# Mutating a minibinder against Gp157

Our target was Gp157: MTVKNIRFINGENVIADVVEETEDTITLQDSIVAMPVSEDGVQIGFAPWAPLQDPDIDDLTVAKHHVMYITKPSPSLEEQFNKMFNRIQVQSKKIIMP

The starting minibinder was: SRDARELVRAVFPELRADPPAEFAAVELPDGGGVARAELFRVWDLRRERVTAVQLRLSDRRGREVFARTLPGTEVDDEMLEALLRAVDESQ

A model of the two together, with the target as the first chain:
Amino acid sequence: MTVKNIRFINGENVIADVVEETEDTITLQDSIVAMPVSEDGVQIGFAPWAPLQDPDIDDLTVAKHHVMYITKPSPSLEEQFNKMFNRIQVQSKKIIMP
Amino acid sequence: SRDARELVRAVFPELRADPPAEFAAVELPDGGGVARAELFRVWDLRRERVTAVQLRLSDRRGREVFARTLPGTEVDDEMLEALLRAVDESQ
Repeated sequence: MTVKNIRFINGENVIADVVEETEDTITLQDSIVAMPVSEDGVQIGFAPWAPLQDPDIDDLTVAKHHVMYITKPSPSLEEQFNKMFNRIQVQSKKIIMP
Repeated sequence: SRDARELVRAVFPELRADPPAEFAAVELPDGGGVARAELFRVWDLRRERVTAVQLRLSDRRGREVFARTLPGTEVDDEMLEALLRAVDESQ
């Protein structure tokens, strides 16, 4: 498991498990997007980044030229991600109930 | 509005579930000006923990029409009533 904080050139901050990297692509699992919810940016909400993905498919491949930087999340944030990972897998049944 | 209250009542149990969720969303298939609710826990970067809950309501096109952050770590009936009151006051 290689949990990373990925900033895309569109300004989104994504936390995901990076499972493969090629010359031109990076493959993610369990991606969540960080959404600033306060004016000072200190309060962050997390949501599924690719909510329309087929729930039976684990991999999400992105082009590297959209990536601004990749960093390591803090130990506390990584721990929170691991809790979200279990909930994200369960949430795929809970989120879509129109 | 009734649609807003209905959305809050539908999304709240999804966040409070066992095991608890970090994010939940629901939609009304025939909703008008308010058609979708998102409810999620809020992480505080300085405290490195969850400190609040945020409700976001949007229309059918995904445009945000209401948002409110309420402090608290417990997703309990008091939080639900506060969310409902916040929605009612905004209408």

Each reported effect rested on a prediction of the interface, so structures and outcomes alike were computed rather than measured.

## 1. P20F/F23H

Here's what P20F/F23H did to this binder: it raised predicted affinity greatly. In a binder loop, P20 had only grazed the target's R87, whereas the larger phenylalanine lay against target K83. On the first strand, H23 kept the old ring's contacts with target A47 and P48.

The pose also shifted: binder F40 traded target V37 for F46, and binder W43 stopped packing against target I44. The gain may have come from this reseating, and we could credit neither mutation alone. Both were carried forward.

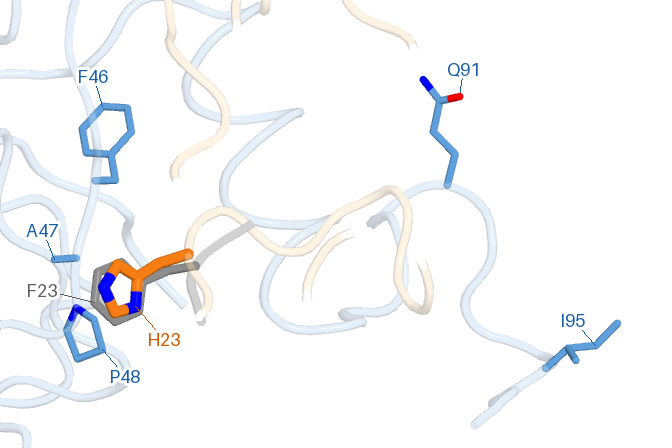
F23H is shown near target F46, A47 and P48, with the old side chain gray, the new one orange and target residues blue. Throughout, dashed lines are the polar contacts of just the one model drawn; some don't hold up in repeat predictions, and the text doesn't count them.

## 2. F20M/F40M

According to the prediction, the F20M/F40M candidate bound far worse than the best design so far. M20 merely brushed target K83, M84 and N86. On the binder's second strand, M40 still met target M35 and G45 but lost F46. Flexible methionines probably packed less snugly than the rings had, although the two effects could not be separated. We kept both phenylalanines.

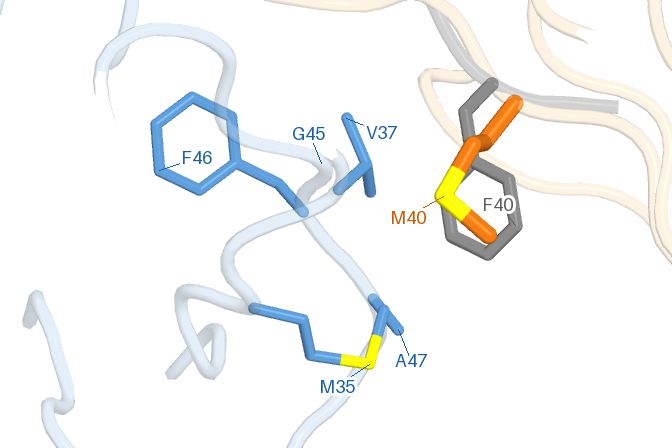
F40M is shown with target M35, V37, G45, F46 and A47.

## 3. D44N

For the D44N candidate, predicted affinity stayed about level with the best design so far. Aspartate and asparagine are nearly the same shape, and at this second-strand position both just skimmed target V42 and Q43. The negative charge itself therefore seemed dispensable. D44 stayed.

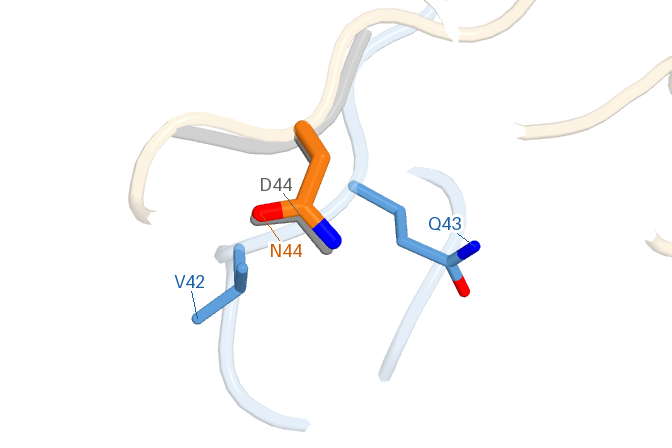
D44N appears beside target V42 and Q43.

## 4. V75L

The prediction marked V75L as essentially neutral for affinity. This binder loop position had no steady contact with the target as either valine or leucine, so the extra carbon presumably had nothing to offer the interface. The mutation was not retained.

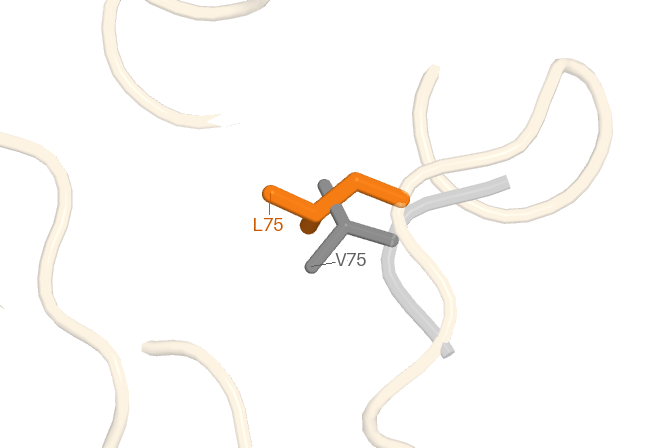
V75L is shown with no target residue close enough to draw.

## 5. E22I/V42E

After E22I/V42E, predicted affinity was far lower. The binder's loop residue E22 had rested against target M84, and its second-strand V42 against target V37 and Q43. The candidate could not be placed reliably on the target, so we had no new contacts to read. Putting a charged glutamate against the nonpolar target V37 was a plausible cost, but that mutation was never tested alone. Both were dropped.

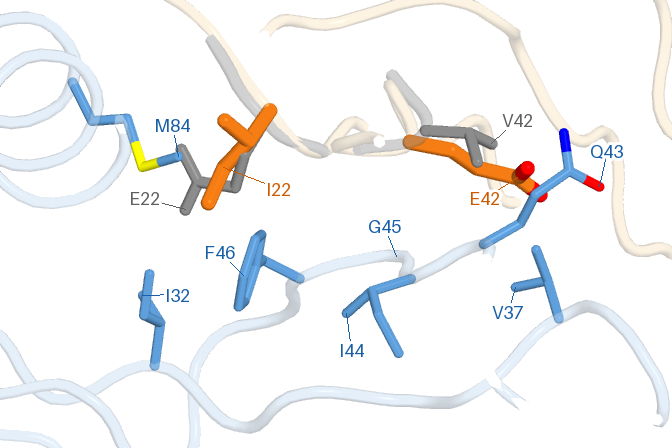
E22I/V42E is laid onto the earlier design's pose, near target V37, Q43, F46 and M84.

## 6. E48D

Here's what E48D did: it lowered the expected affinity. On the binder's third strand, E48 had hydrogen-bonded to target S74 and packed against S76. Aspartate, one carbon shorter, bonded to both serines but gave up the packing. So an added hydrogen bond did not guarantee a gain, perhaps because glutamate's reach let it fit more comfortably. We kept E48.

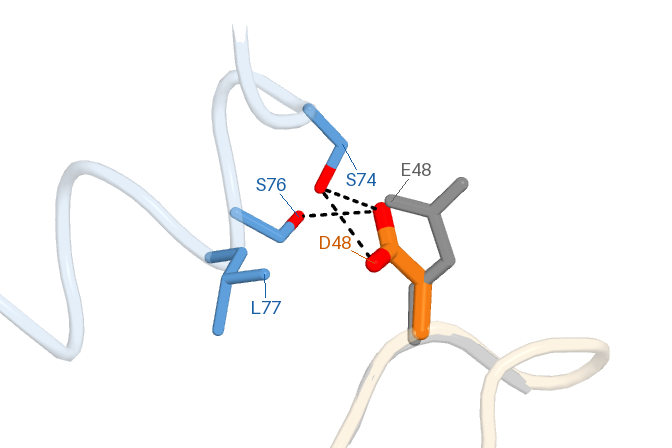
E48D is shown alongside target S74, S76 and L77.

## 7. Q54H

The Q54H candidate was predicted to bind better than the best design so far. From the binder's third strand, both glutamine and histidine leaned on target V37, so the contacts did not explain the gain. A flat, less flexible ring may simply have sat better against that valine. Q54H was carried forward with P20F/F23H.

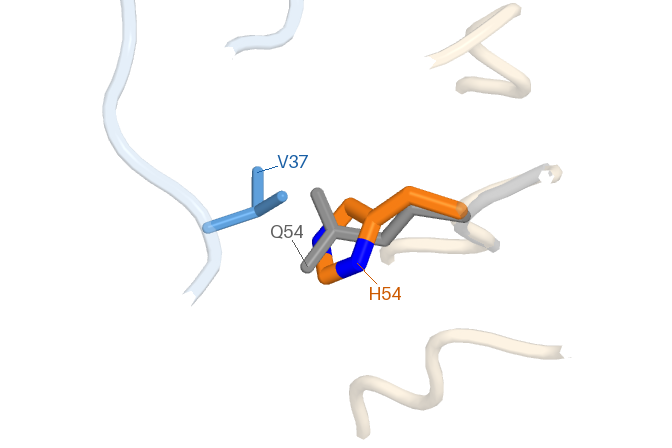
Q54H appears beside target V37, with the old binder laid onto the new pose.

## 8. V75L

For V75L, now made in the binder carrying H54, computed affinity stayed about level. Once again, neither side chain engaged the target in any sustained way from this loop, which fitted the lack of an effect. V75 remained.

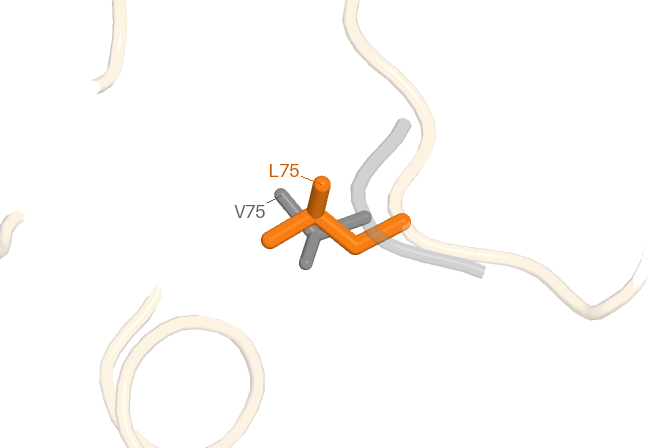
V75L is seen in close-up, with no target residue near enough to include.

## 9. A25Y/L45F

The prediction classed A25Y/L45F as strongly affinity-reducing. Position 25, on the binder's first strand, made no lasting target contact before or after. At loop position 45, the backbone hydrogen bond to target V42 survived, but the packing moved from target V42 and I44 to I44 and L77. The ring may have fitted the leucine's site poorly, though we could not exclude an indirect effect of the bulky tyrosine. Neither was kept.

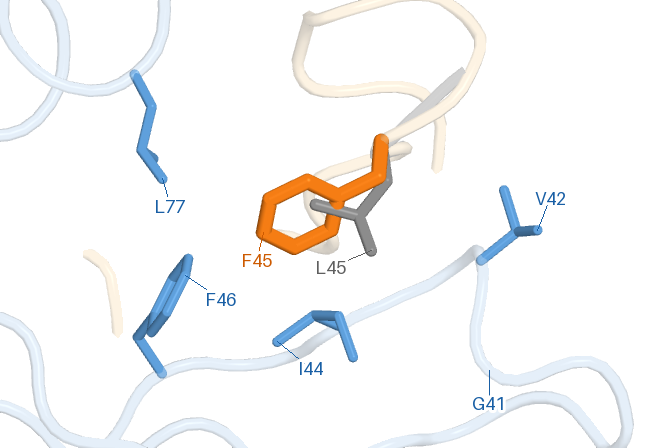
L45F is shown among target G41, V42, I44, F46 and L77.

## 10. E22M

After E22M, modelled affinity was higher. The glutamate in this binder loop had hydrogen-bonded to target Q80 and lain against M84. Methionine gave up that bond, but packed against both residues and also reached target F46. With a phenylalanine and a methionine on the target's side, this patch apparently favored a long nonpolar chain over a charged one. E22M joined the best design so far.

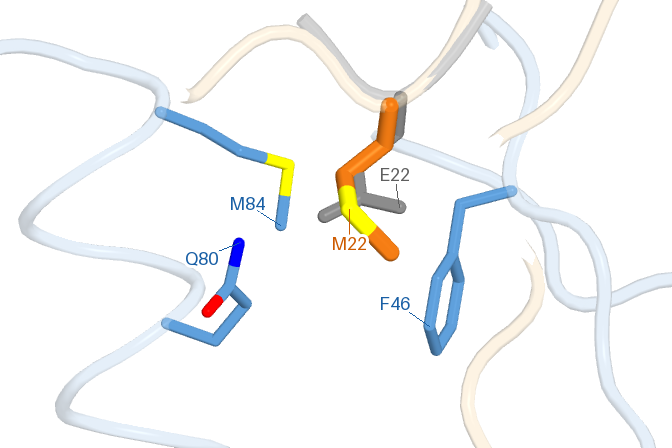
E22M is shown with target F46, Q80 and M84.

## 11. D44V

And here's what D44V did: it reduced predicted affinity. Like aspartate, valine scarcely met target V42 and Q43. The difference appeared two residues along, where binder R46 lost both its salt bridge to target D40 and its packing against target V42. Since asparagine had been tolerated, a short polar side chain at 44 may have helped position the arginine's loop. D44 stayed.

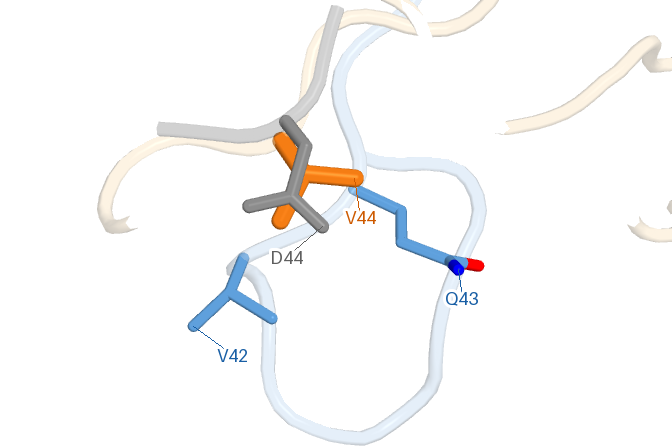
D44V appears next to target V42 and Q43.

## 12. F20R/L45A

According to the prediction, F20R/L45A bound less well than the best design so far. R20 still lay against target K83 and added a hydrogen bond to N86. A45 kept the backbone bond to target V42, but lost the leucine's packing against target V42 and I44.

Elsewhere, binder W43 gained packing against target I44, while binder R46 lost its salt bridge to target D40 and binder E48 its bond to target S74. Removing the leucine's bulk plausibly loosened this region, though the arginine at 20 could have contributed. We kept neither mutation.

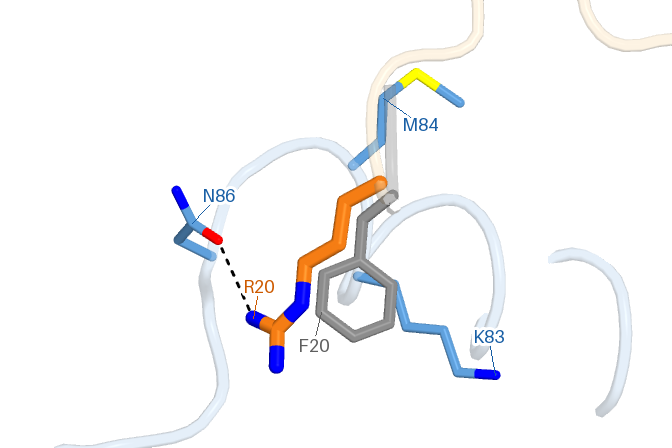
F20R is shown near target K83, M84 and N86.

## 13. F20D

For the F20D candidate, expected affinity was roughly unchanged. Aspartate preserved the packing against target K83 and added a backbone hydrogen bond with target Q80. Think back to the first candidate: whatever that pair had achieved, an aromatic ring at binder position 20 did not appear necessary here. With no gain from the swap, F20 remained.

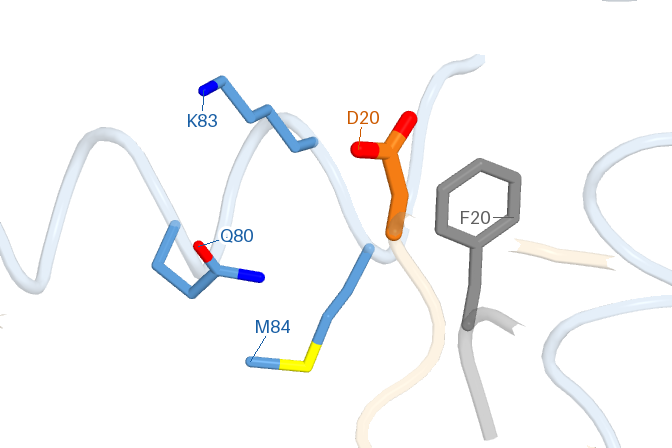
F20D is shown beside target Q80, K83 and M84.

## 14. M22I/T69Q

The computed verdict on M22I/T69Q was reduced affinity. Isoleucine at 22 still touched target F46 and M84 but no longer reached Q80. On the binder's fourth strand, T69 had only grazed the target, whereas Q69 hydrogen-bonded to target Q43 and the backbone of V37. Meanwhile, binder E48 lost its bond to target S74. The new bonds seemingly did not make up for the losses, and both mutations were set aside.

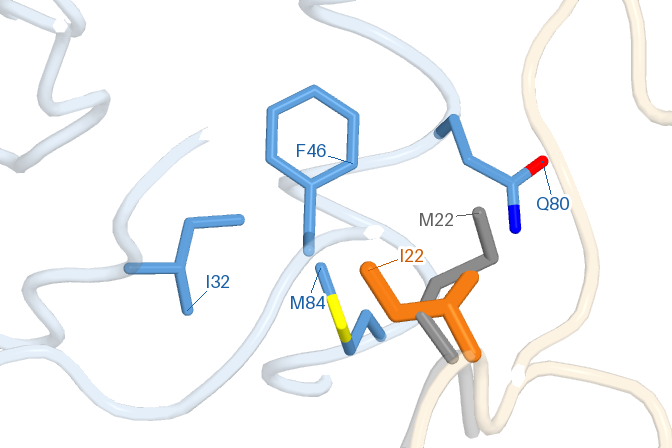
M22I appears with target I32, F46, Q80 and M84.

## 15. M22V/D44Y

After M22V/D44Y, predicted affinity was much lower. Valine at 22, like isoleucine, kept target F46 and M84 but fell short of Q80. Y44 did pack against target V42 and Q43, yet binder R46 again lost its salt bridge to target D40. Each loss echoed an earlier candidate, so both mutations may have cost something. Neither went forward.

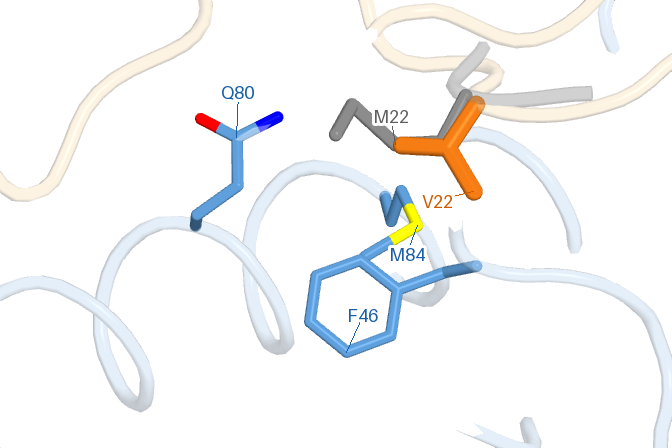
M22V is shown near target F46, Q80 and M84.

## 16. D44E/E48M

Here's what D44E/E48M did to the binder: it lowered predicted affinity sharply. E44 kept the negative charge and brushed target V42, but the salt bridge from binder R46 to target D40 disappeared. M48 spread across target F46, S76, L77 and Q80, giving up the hydrogen bonds to S74 and S76. Broader packing apparently could not replace those polar links, though we could not divide the cost between the mutations. Both were discarded.

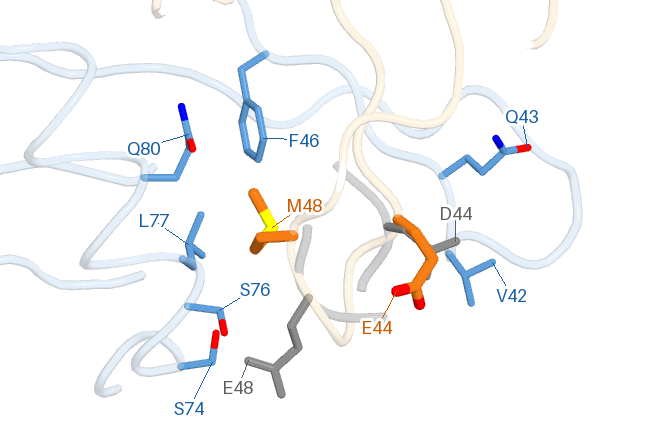
D44E/E48M is shown with target V42, Q43, F46, S74, S76, L77 and Q80.

## What the predictions favored

The best design overall carried P20F/E22M/F23H/Q54H. Its interface was confidently modelled, and it was predicted to bind far better than the starting design.

Its sequence was: SRDARELVRAVFPELRADPFAMHAAVELPDGGGVARAELFRVWDLRRERVTAVHLRLSDRRGREVFARTLPGTEVDDEMLEALLRAVDESQ

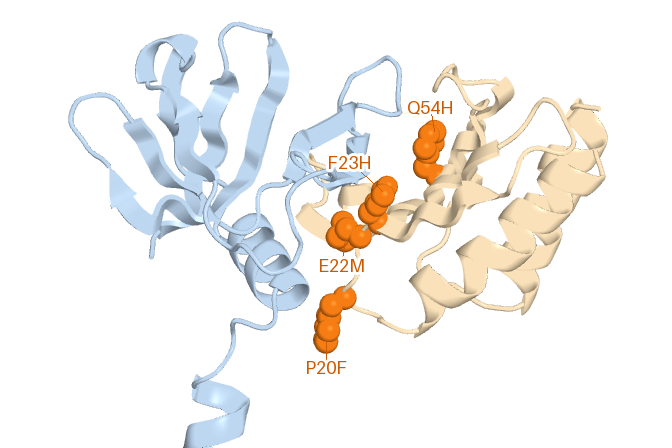
The whole final complex is shown with the target pale blue, the binder pale orange and the side chains that differ from the start as orange spheres.

So what did Gp157 want from a binder? The predictions favored backbone pairing, from binder W43 and L45 to target I44 and V42, surrounded by nonpolar packing. Binder F40, W43 and M22 all met target F46, and at 22 the long, unbranched methionine did best. Histidine was favored over glutamine at binder position 54, against target V37. The preferences for aromatic F40, small nonpolar V42 and aliphatic L45 in the binder were less certain, because they came from paired mutations, and W43 was never varied.

Around that core, the predictions favored glutamate at binder position 48, reaching target S74 and S76, and a short polar residue at 44, which accompanied an intact salt bridge from binder R46 to target D40. Binder F20 and H23 helped as a pair, although 20 also accepted aspartate.

The changes to avoid were shortening binder E48 or putting valine at 44 and, more tentatively, using branched residues at 22, a charge at 42, larger residues at 44, or a different size at 45. New contacts gained at the expense of the salt bridge or the serine hydrogen bonds went with weaker predicted binding.